The target is phosphopantetheine adenylyltransferase from Armatimonas.

Target sequence, possibly one domain of the enzyme: MPRFLSVHTFPPGEFTPARIEEIATMGQNDAVVRGYRSFHSLAEGQIVWILEAPHKEAIYDFCQRMGLPVDAVTQLELEGHVGVIRPAPEQ

Starting binder, a nanobody numbered sequentially along its chain: QVQLVESGGGLVQAGGSLTLSCVASGRTDLIDRMGWFRQAPGKEREFVAAINLGSGITNYADSVKGRFTISRDDAKNTVYLQMNSLKPEETAVYYCAARVKYEFGGVPVVEVYWGQGTQVTVSS

The two are predicted to dock like this:
Amino acid sequence: MPRFLSVHTFPPGEFTPARIEEIATMGQNDAVVRGYRSFHSLAEGQIVWILEAPHKEAIYDFCQRMGLPVDAVTQLELEGHVGVIRPAPEQ
Amino acid sequence: QVQLVESGGGLVQAGGSLTLSCVASGRTDLIDRMGWFRQAPGKEREFVAAINLGSGITNYADSVKGRFTISRDDAKNTVYLQMNSLKPEETAVYYCAARVKYEFGGVPVVEVYWGQGTQVTVSS
């Protein structure tokens, strides 16, 4: 499945580590969207999810069901790890 | 720009109730989520409740579920927090916050605005 970057900004203090784990678990149990990775700044109230889904609208629908407003969703074409760049999944 | 004004704070006995109000003004058409936070002296600000203005979906901190209710009046650009069965440990300054989303030059921008806060004191 294609991978997407999903960015979320909230007031600092809205999300605790426990709440973040709860949301991540729901993403692993969803029928359409699958969690791949996430990065979190508690101090700045930022959440970055890397999600797999058939298309961008599935991510917006998932976030709406979770009550999680979205800043932006962007399809990923390239991935880098420890200095190595590779294509992201397309299907 | 968005401005937020809280009201309804005060002194209440344990087990009592209060309703807080937050009135939004300015570019209120750009607000997509509003919420309540609280800060007791010497502690970090913590989440209490929030509501998505489009969907109406609400979220609550575990400590207040079943006792607090967030609601809204779209015509008045106002969000309410009904607080029932108040406990002394809920003594804090309660802040309203708003999540504002817009585009600038085709780029999504999200900003968070805060009110000045309203004091809630729960006596034992």

All structures and binding effects here are computed predictions, not laboratory measurements.

## Variant 1

Q: Would you expect V100→L and P108→I, both in CDR3, to loosen the binder's hold on the target?

A: No, the predicted hold tightens. Position 100 makes no steady contact either way, while I108 trades proline's packing on target A72 for a graze of D71. Binder I57 gains packing on target Q64, but binder R33 leaves F10, and binder N52 loses both G67 and P69. These shifts do not clearly explain the gain. The pair becomes the baseline, the best design so far, on which further mutations are made.

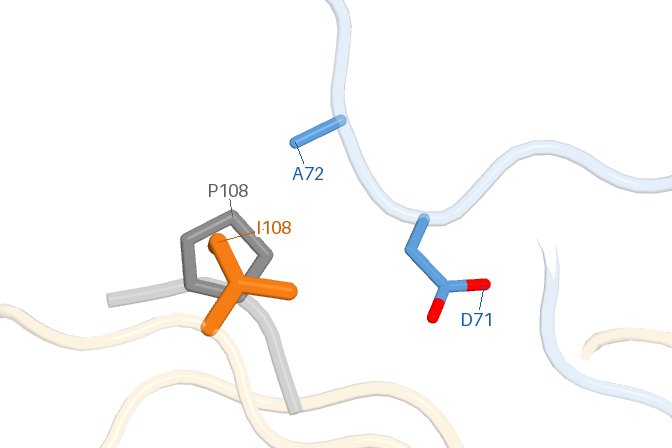
P108→I beside target D71 and A72, with the old side chain gray, the new one orange and target residues blue. The close-ups each come from a single predicted structure, whose polar contacts are dashed; only those that persist from model to model count as bonds in the text.

## Variant 2

Q: Do R33→T in CDR1 and V110→G in CDR3 undermine what the baseline does well?

A: Yes, severely: no reliable bound pose is predicted. Binder R33 had a salt bridge to target E14, a hydrogen bond to the G67 backbone and packing on P69, while binder V110 rested on T9 and D71. Threonine is short and uncharged, and glycine has no side chain, so either loss could be responsible. The baseline stays.

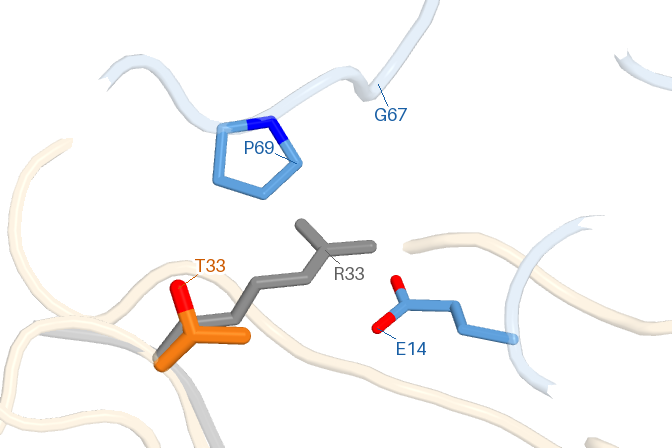
R33→T overlaid on the baseline pose, near target E14, G67 and P69.

## Variant 3

Q: Does N52→D in CDR2 make the binder–target association less stable?

A: No, the modelled association becomes more stable. Aspartate adds a negative charge with little change in shape, but neither it nor the asparagine touches the target steadily, so contacts leave the gain unexplained. D52 joins the baseline.

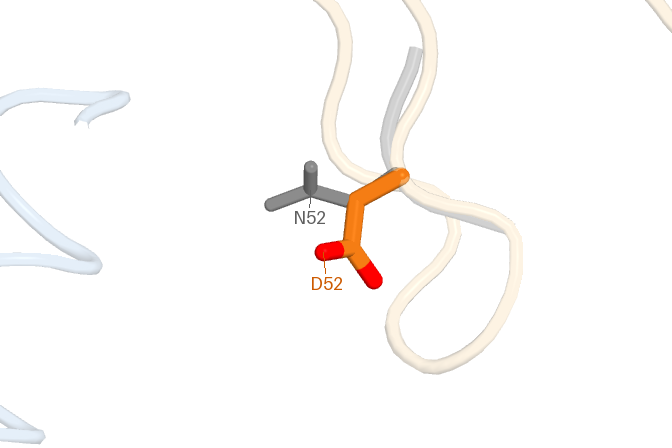
N52→D, with no target residue close enough to draw.

## Variant 4

Q: Would you expect R33→N in CDR1 and R99→K in CDR3 to loosen the hold?

A: Yes, the predicted loss is large, with no dependable pose. Binder R99 had hydrogen bonds to the backbone of target T9 and V70, packing on P69 and a salt bridge to D71. Lysine keeps the charge but lacks arginine's broad, flat hydrogen-bonding head, and asparagine at 33 cannot form a salt bridge with target E14. Either could matter, and neither is kept.

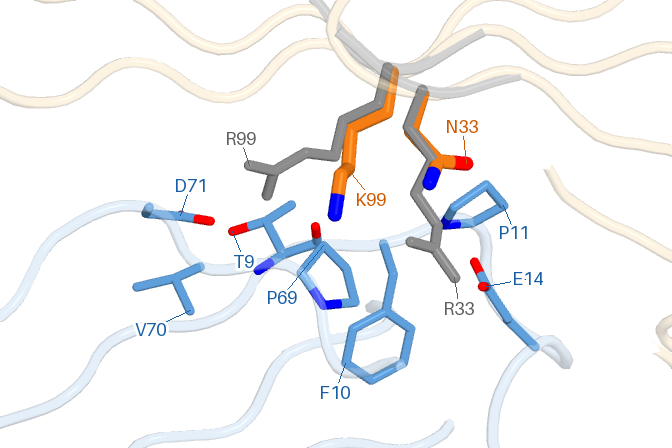
R33→N and R99→K overlaid on the baseline pose, near target residues including T9, E14, P69 and D71.

## Variant 5

Q: Do M34→V in CDR1 and V112→I in CDR3 undermine the baseline?

A: No, they are predicted to build on it. Position 34 has no steady target contact before or after, and I112 packs on target F10 and P11 as valine did. An extra carbon may fit that nonpolar patch more snugly, though an indirect effect of V34 is also possible. Both enter the baseline.

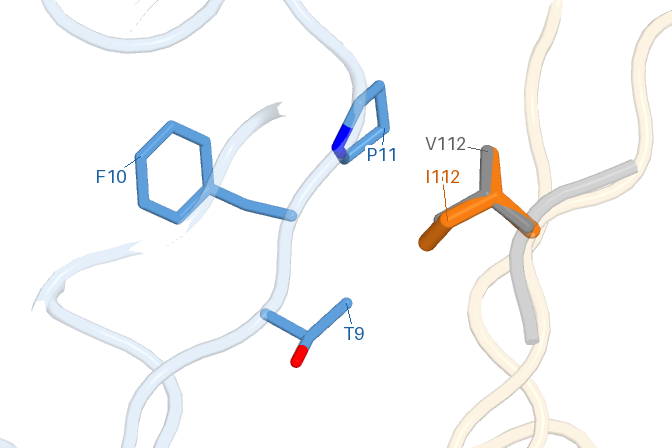
V112→I beside target T9, F10 and P11.

## Variant 6

Q: Does V107→G in CDR3 destabilize the association?

A: No, computed stability is about the same. Neither residue makes steady contact with the target, which may be why removing the side chain matters so little. The baseline keeps V107.

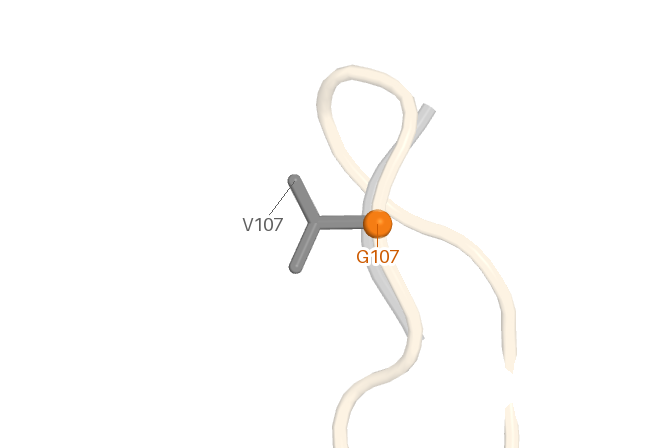
V107→G, with no target residue within drawing range.

## Variant 7

Q: Would you expect A50→M in CDR2 and V110→I in CDR3 to loosen the hold?

A: Yes, the prediction is far worse, and no credible pose emerges. Binder A50 only brushed target E14, while V110 packed on T9 and D71. Both replacements add bulk, so crowding at either site is plausible. Neither is adopted.

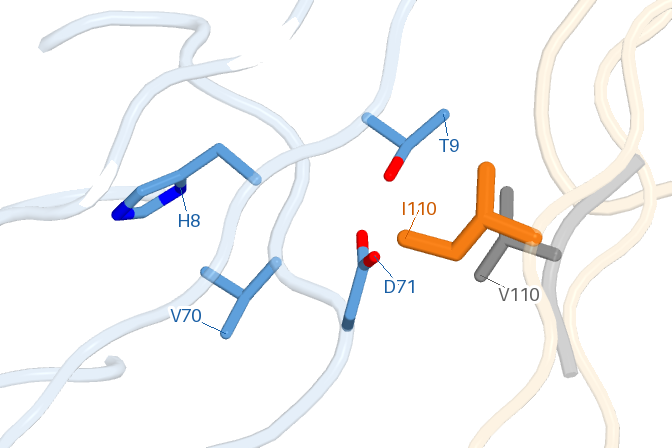
V110→I overlaid on the baseline pose, near target H8, T9, V70 and D71.

## Variant 8

Q: Does L30→Y in CDR1 undermine the baseline?

A: No, it keeps pace in the prediction. Tyrosine offers an aromatic ring and a hydroxyl, but like leucine it finds no steady partner on the target. L30 stays.

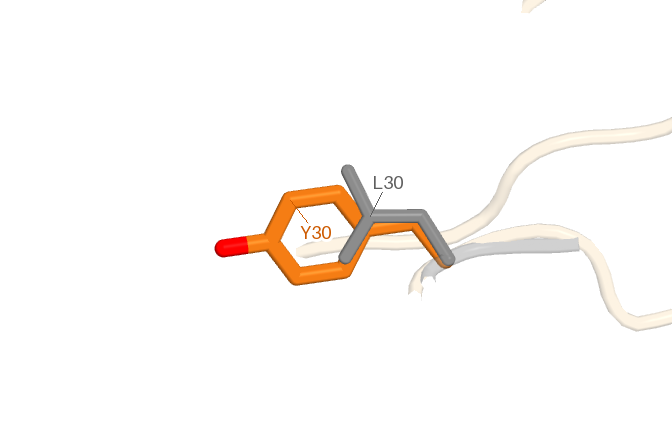
L30→Y, with no target residue near enough to show.

## Variant 9

Q: Does L30→Y make the association less stable when joined by V109→I in CDR3?

A: No, predicted stability is again about the same. Neither position engages the target steadily before or after, so the added bulk apparently has nothing there to pack against. The baseline is unchanged.

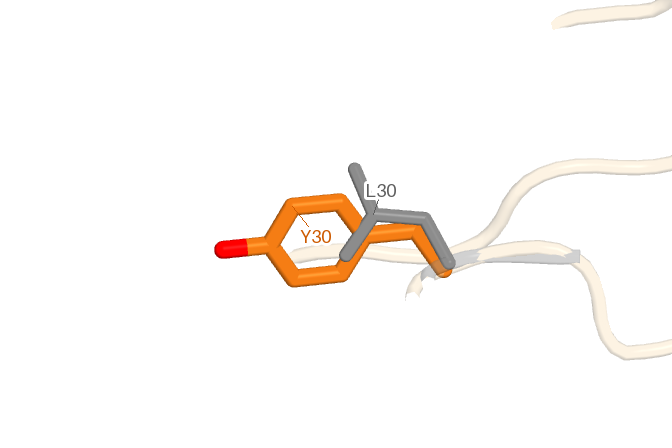
L30→Y in this double mutant, with no target residue close enough to draw.

## Variant 10

Q: Would you expect K101→I and F104→L, both in CDR3, to loosen the hold?

A: Yes, the modelled hold is far weaker, with no trustworthy pose. Binder K101 hydrogen-bonded to the backbone of target V70 and D71 and packed on D71, whereas F104 had no steady contact. Isoleucine's side chain cannot donate hydrogen bonds, making it the likelier cause, although the pair does not prove this. Both are dropped.

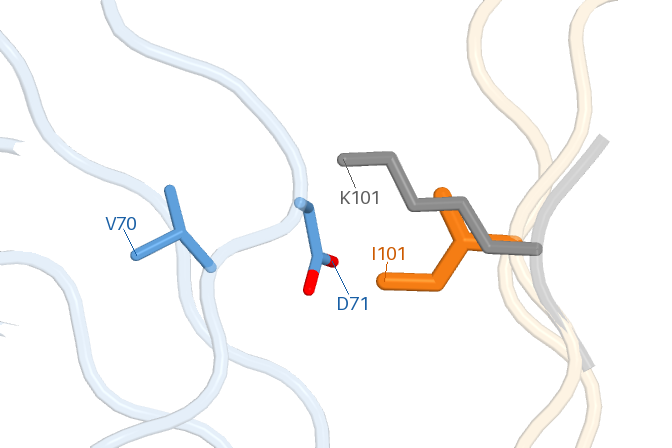
K101→I overlaid on the baseline pose, near target V70 and D71.

## Variant 11

Q: Do A97→S and R99→I, both in CDR3, undermine the baseline?

A: Yes, badly, and the predicted pose changes. Binder A97 had packed on target P11, and R99 had engaged T9, P69, V70 and D71. Now S97 hydrogen-bonds to and packs on target Q28, while I99 lies against A24 and Q28. Losing arginine's charge and hydrogen bonds could explain the move, but serine's polarity may also suit P11 poorly. The baseline stands.

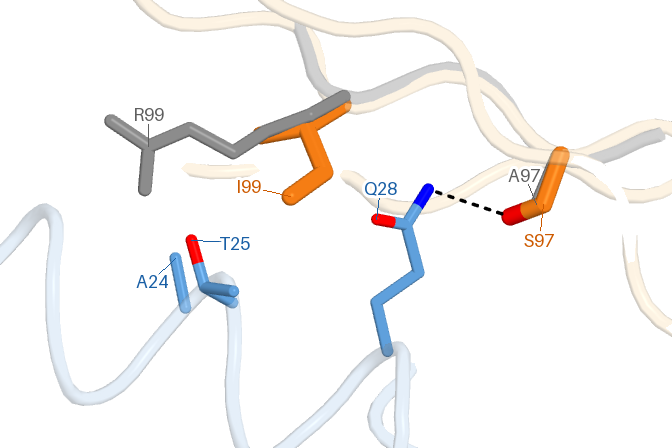
A97→S and R99→I near target A24, T25 and Q28, with the baseline binder overlaid on the new pose.

## Variant 12

Q: Does V110→S in CDR3 make the association less stable?

A: Yes, it is predicted to be less stable. Serine still packs on target T9, but replaces valine's packing on D71 with a hydrogen bond. A new polar contact need not repay lost nonpolar surface, especially when both partners must shed water, and that may be the case here. V110 stays.

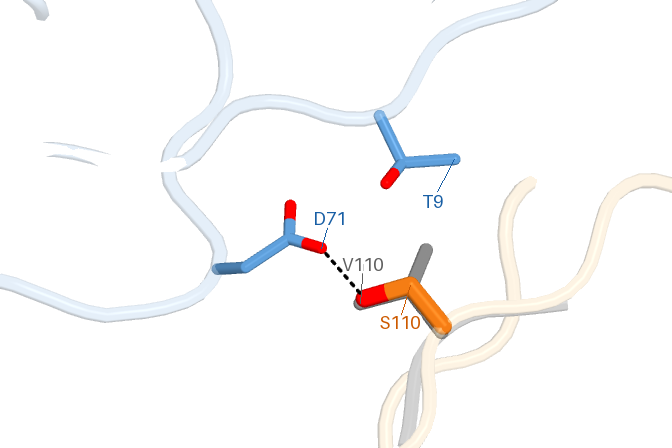
V110→S beside target T9 and D71.

## Variant 13

Q: Would you expect R33→K in CDR1 to loosen the hold?

A: Yes, the predicted hold falls sharply, and no convincing pose remains. Lysine preserves the positive charge, so charge alone seems insufficient. Arginine's reach and flat guanidinium group probably let it engage target E14, G67 and P69 together, which also fits the poor variants carrying threonine or asparagine here. R33 is retained.

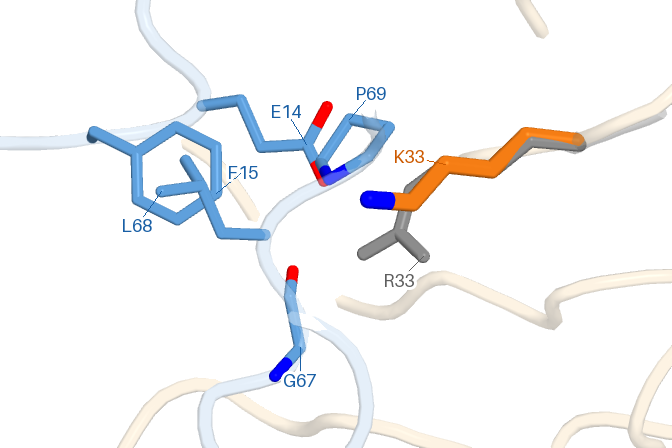
R33→K overlaid on the baseline pose, near target E14, F15, G67, L68 and P69.

## Variant 14

Q: Does K101→Q in CDR3 undermine the baseline?

A: Yes, the computed setback is large. Glutamine keeps a hydrogen bond to the backbone of target D71, but loses the bond to V70 and the packing on D71. Binder R99 also loses its bond to V70. Lysine's length and charged tip appear to support this network in a way that neither glutamine nor isoleucine can. K101 remains.

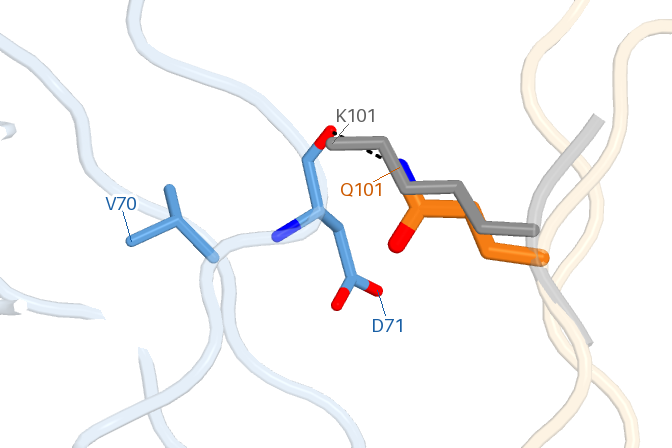
K101→Q beside target V70 and D71.

## Variant 15

Q: Does N59→K in CDR2 destabilize the association?

A: Yes, greatly, with no reliable pose predicted. Binder N59 only grazed target G67, so lost contact hardly explains the result. A longer, positive side chain may be difficult to accommodate at this edge of the interface. The baseline keeps N59.

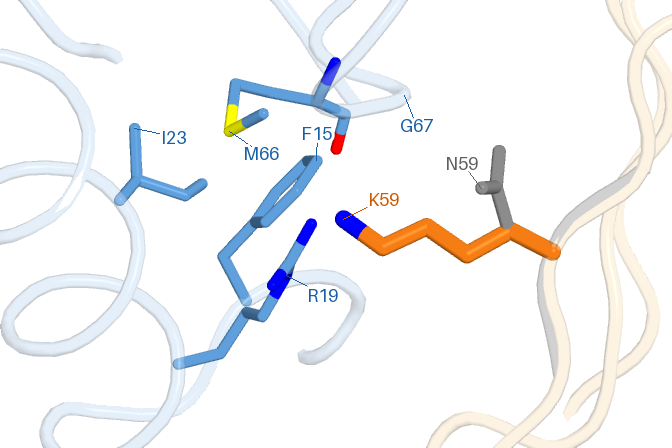
N59→K overlaid on the baseline pose, near target F15, R19, I23, M66 and G67.

## Variant 16

Q: Would you expect V110→I and I112→V, both in CDR3, to loosen the hold?

A: Yes, the predicted hold is far weaker, and the pose cannot be trusted. Binder V110 had packed on target T9 and D71, and I112 on F10 and P11. Valine at 112 made the same contacts in an earlier baseline, so suspicion falls on I110, which also appeared in variant 7 but is never tested alone. Neither mutation is kept.

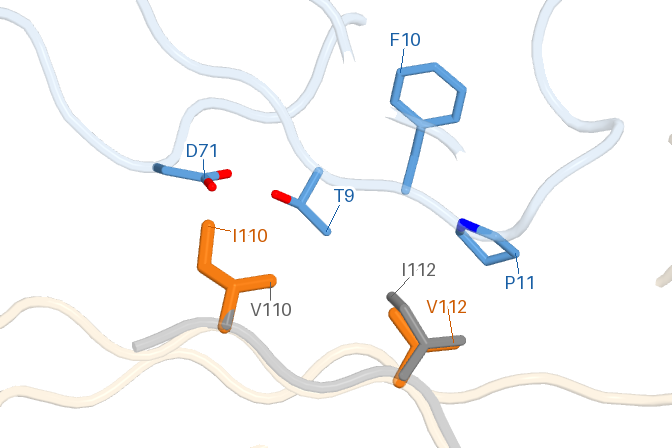
V110→I and I112→V overlaid on the baseline pose, near target T9, F10, P11 and D71.

## Variant 17

Q: Do V110→R and I112→M, both in CDR3, undermine the baseline?

A: Yes, heavily: no dependable pose is predicted. Arginine might pair with target D71, but is much larger than the valine that fitted against T9 and D71. Methionine replaces isoleucine's branched shape at target F10 and P11 with a flexible chain. Either could spoil the fit, and the baseline stays.

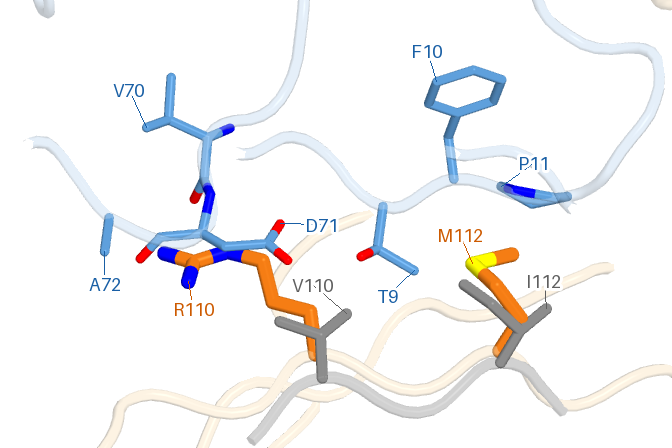
V110→R and I112→M overlaid on the baseline pose, near target residues including T9, F10, P11 and D71.

## What the predictions favor

The best design overall is variant 5, carrying M34→V, N52→D, V100→L, P108→I and V112→I. It is predicted to bind far better than the starting nanobody, with a confidently modelled interface.

Final sequence: QVQLVESGGGLVQAGGSLTLSCVASGRTDLIDRVGWFRQAPGKEREFVAAIDLGSGITNYADSVKGRFTISRDDAKNTVYLQMNSLKPEETAVYYCAARLKYEFGGVIVVEIYWGQGTQVTVSS

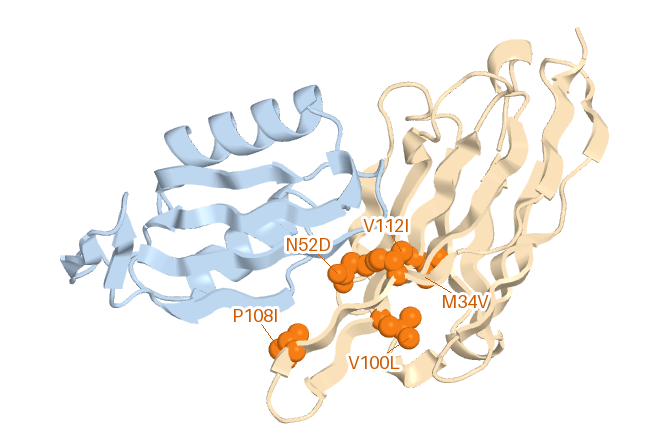
The final complex, with the target pale blue, the binder pale orange and side chains that differ from the start as orange spheres.

The predictions favor long, positive side chains that meet the target's acidic residues and available backbone groups. The binder needs arginine at 33 for target E14, G67 and P69, and lysine at 101 for V70 and D71. Arginine at 99, linking target T9, P69, V70 and D71, also looks important, though it is only replaced in pairs.

Nonpolar packing completes the interface. Binder F37, A97, I112 and W114 gather around target P11, with I112 also reaching F10. Binder F37 and F47 lie against target E14, and I57 against Q64. At binder position 110, valine's compact shape appears to suit target T9 and D71 best.

The predictions argue against lysine at binder position 33 or 59, glutamine at 101 and serine at 110, and less directly against extra bulk at 50 or 110. Changes at 30, 107 and 109 make little difference, while the gain from D52 shows that a position without steady target contact can still matter.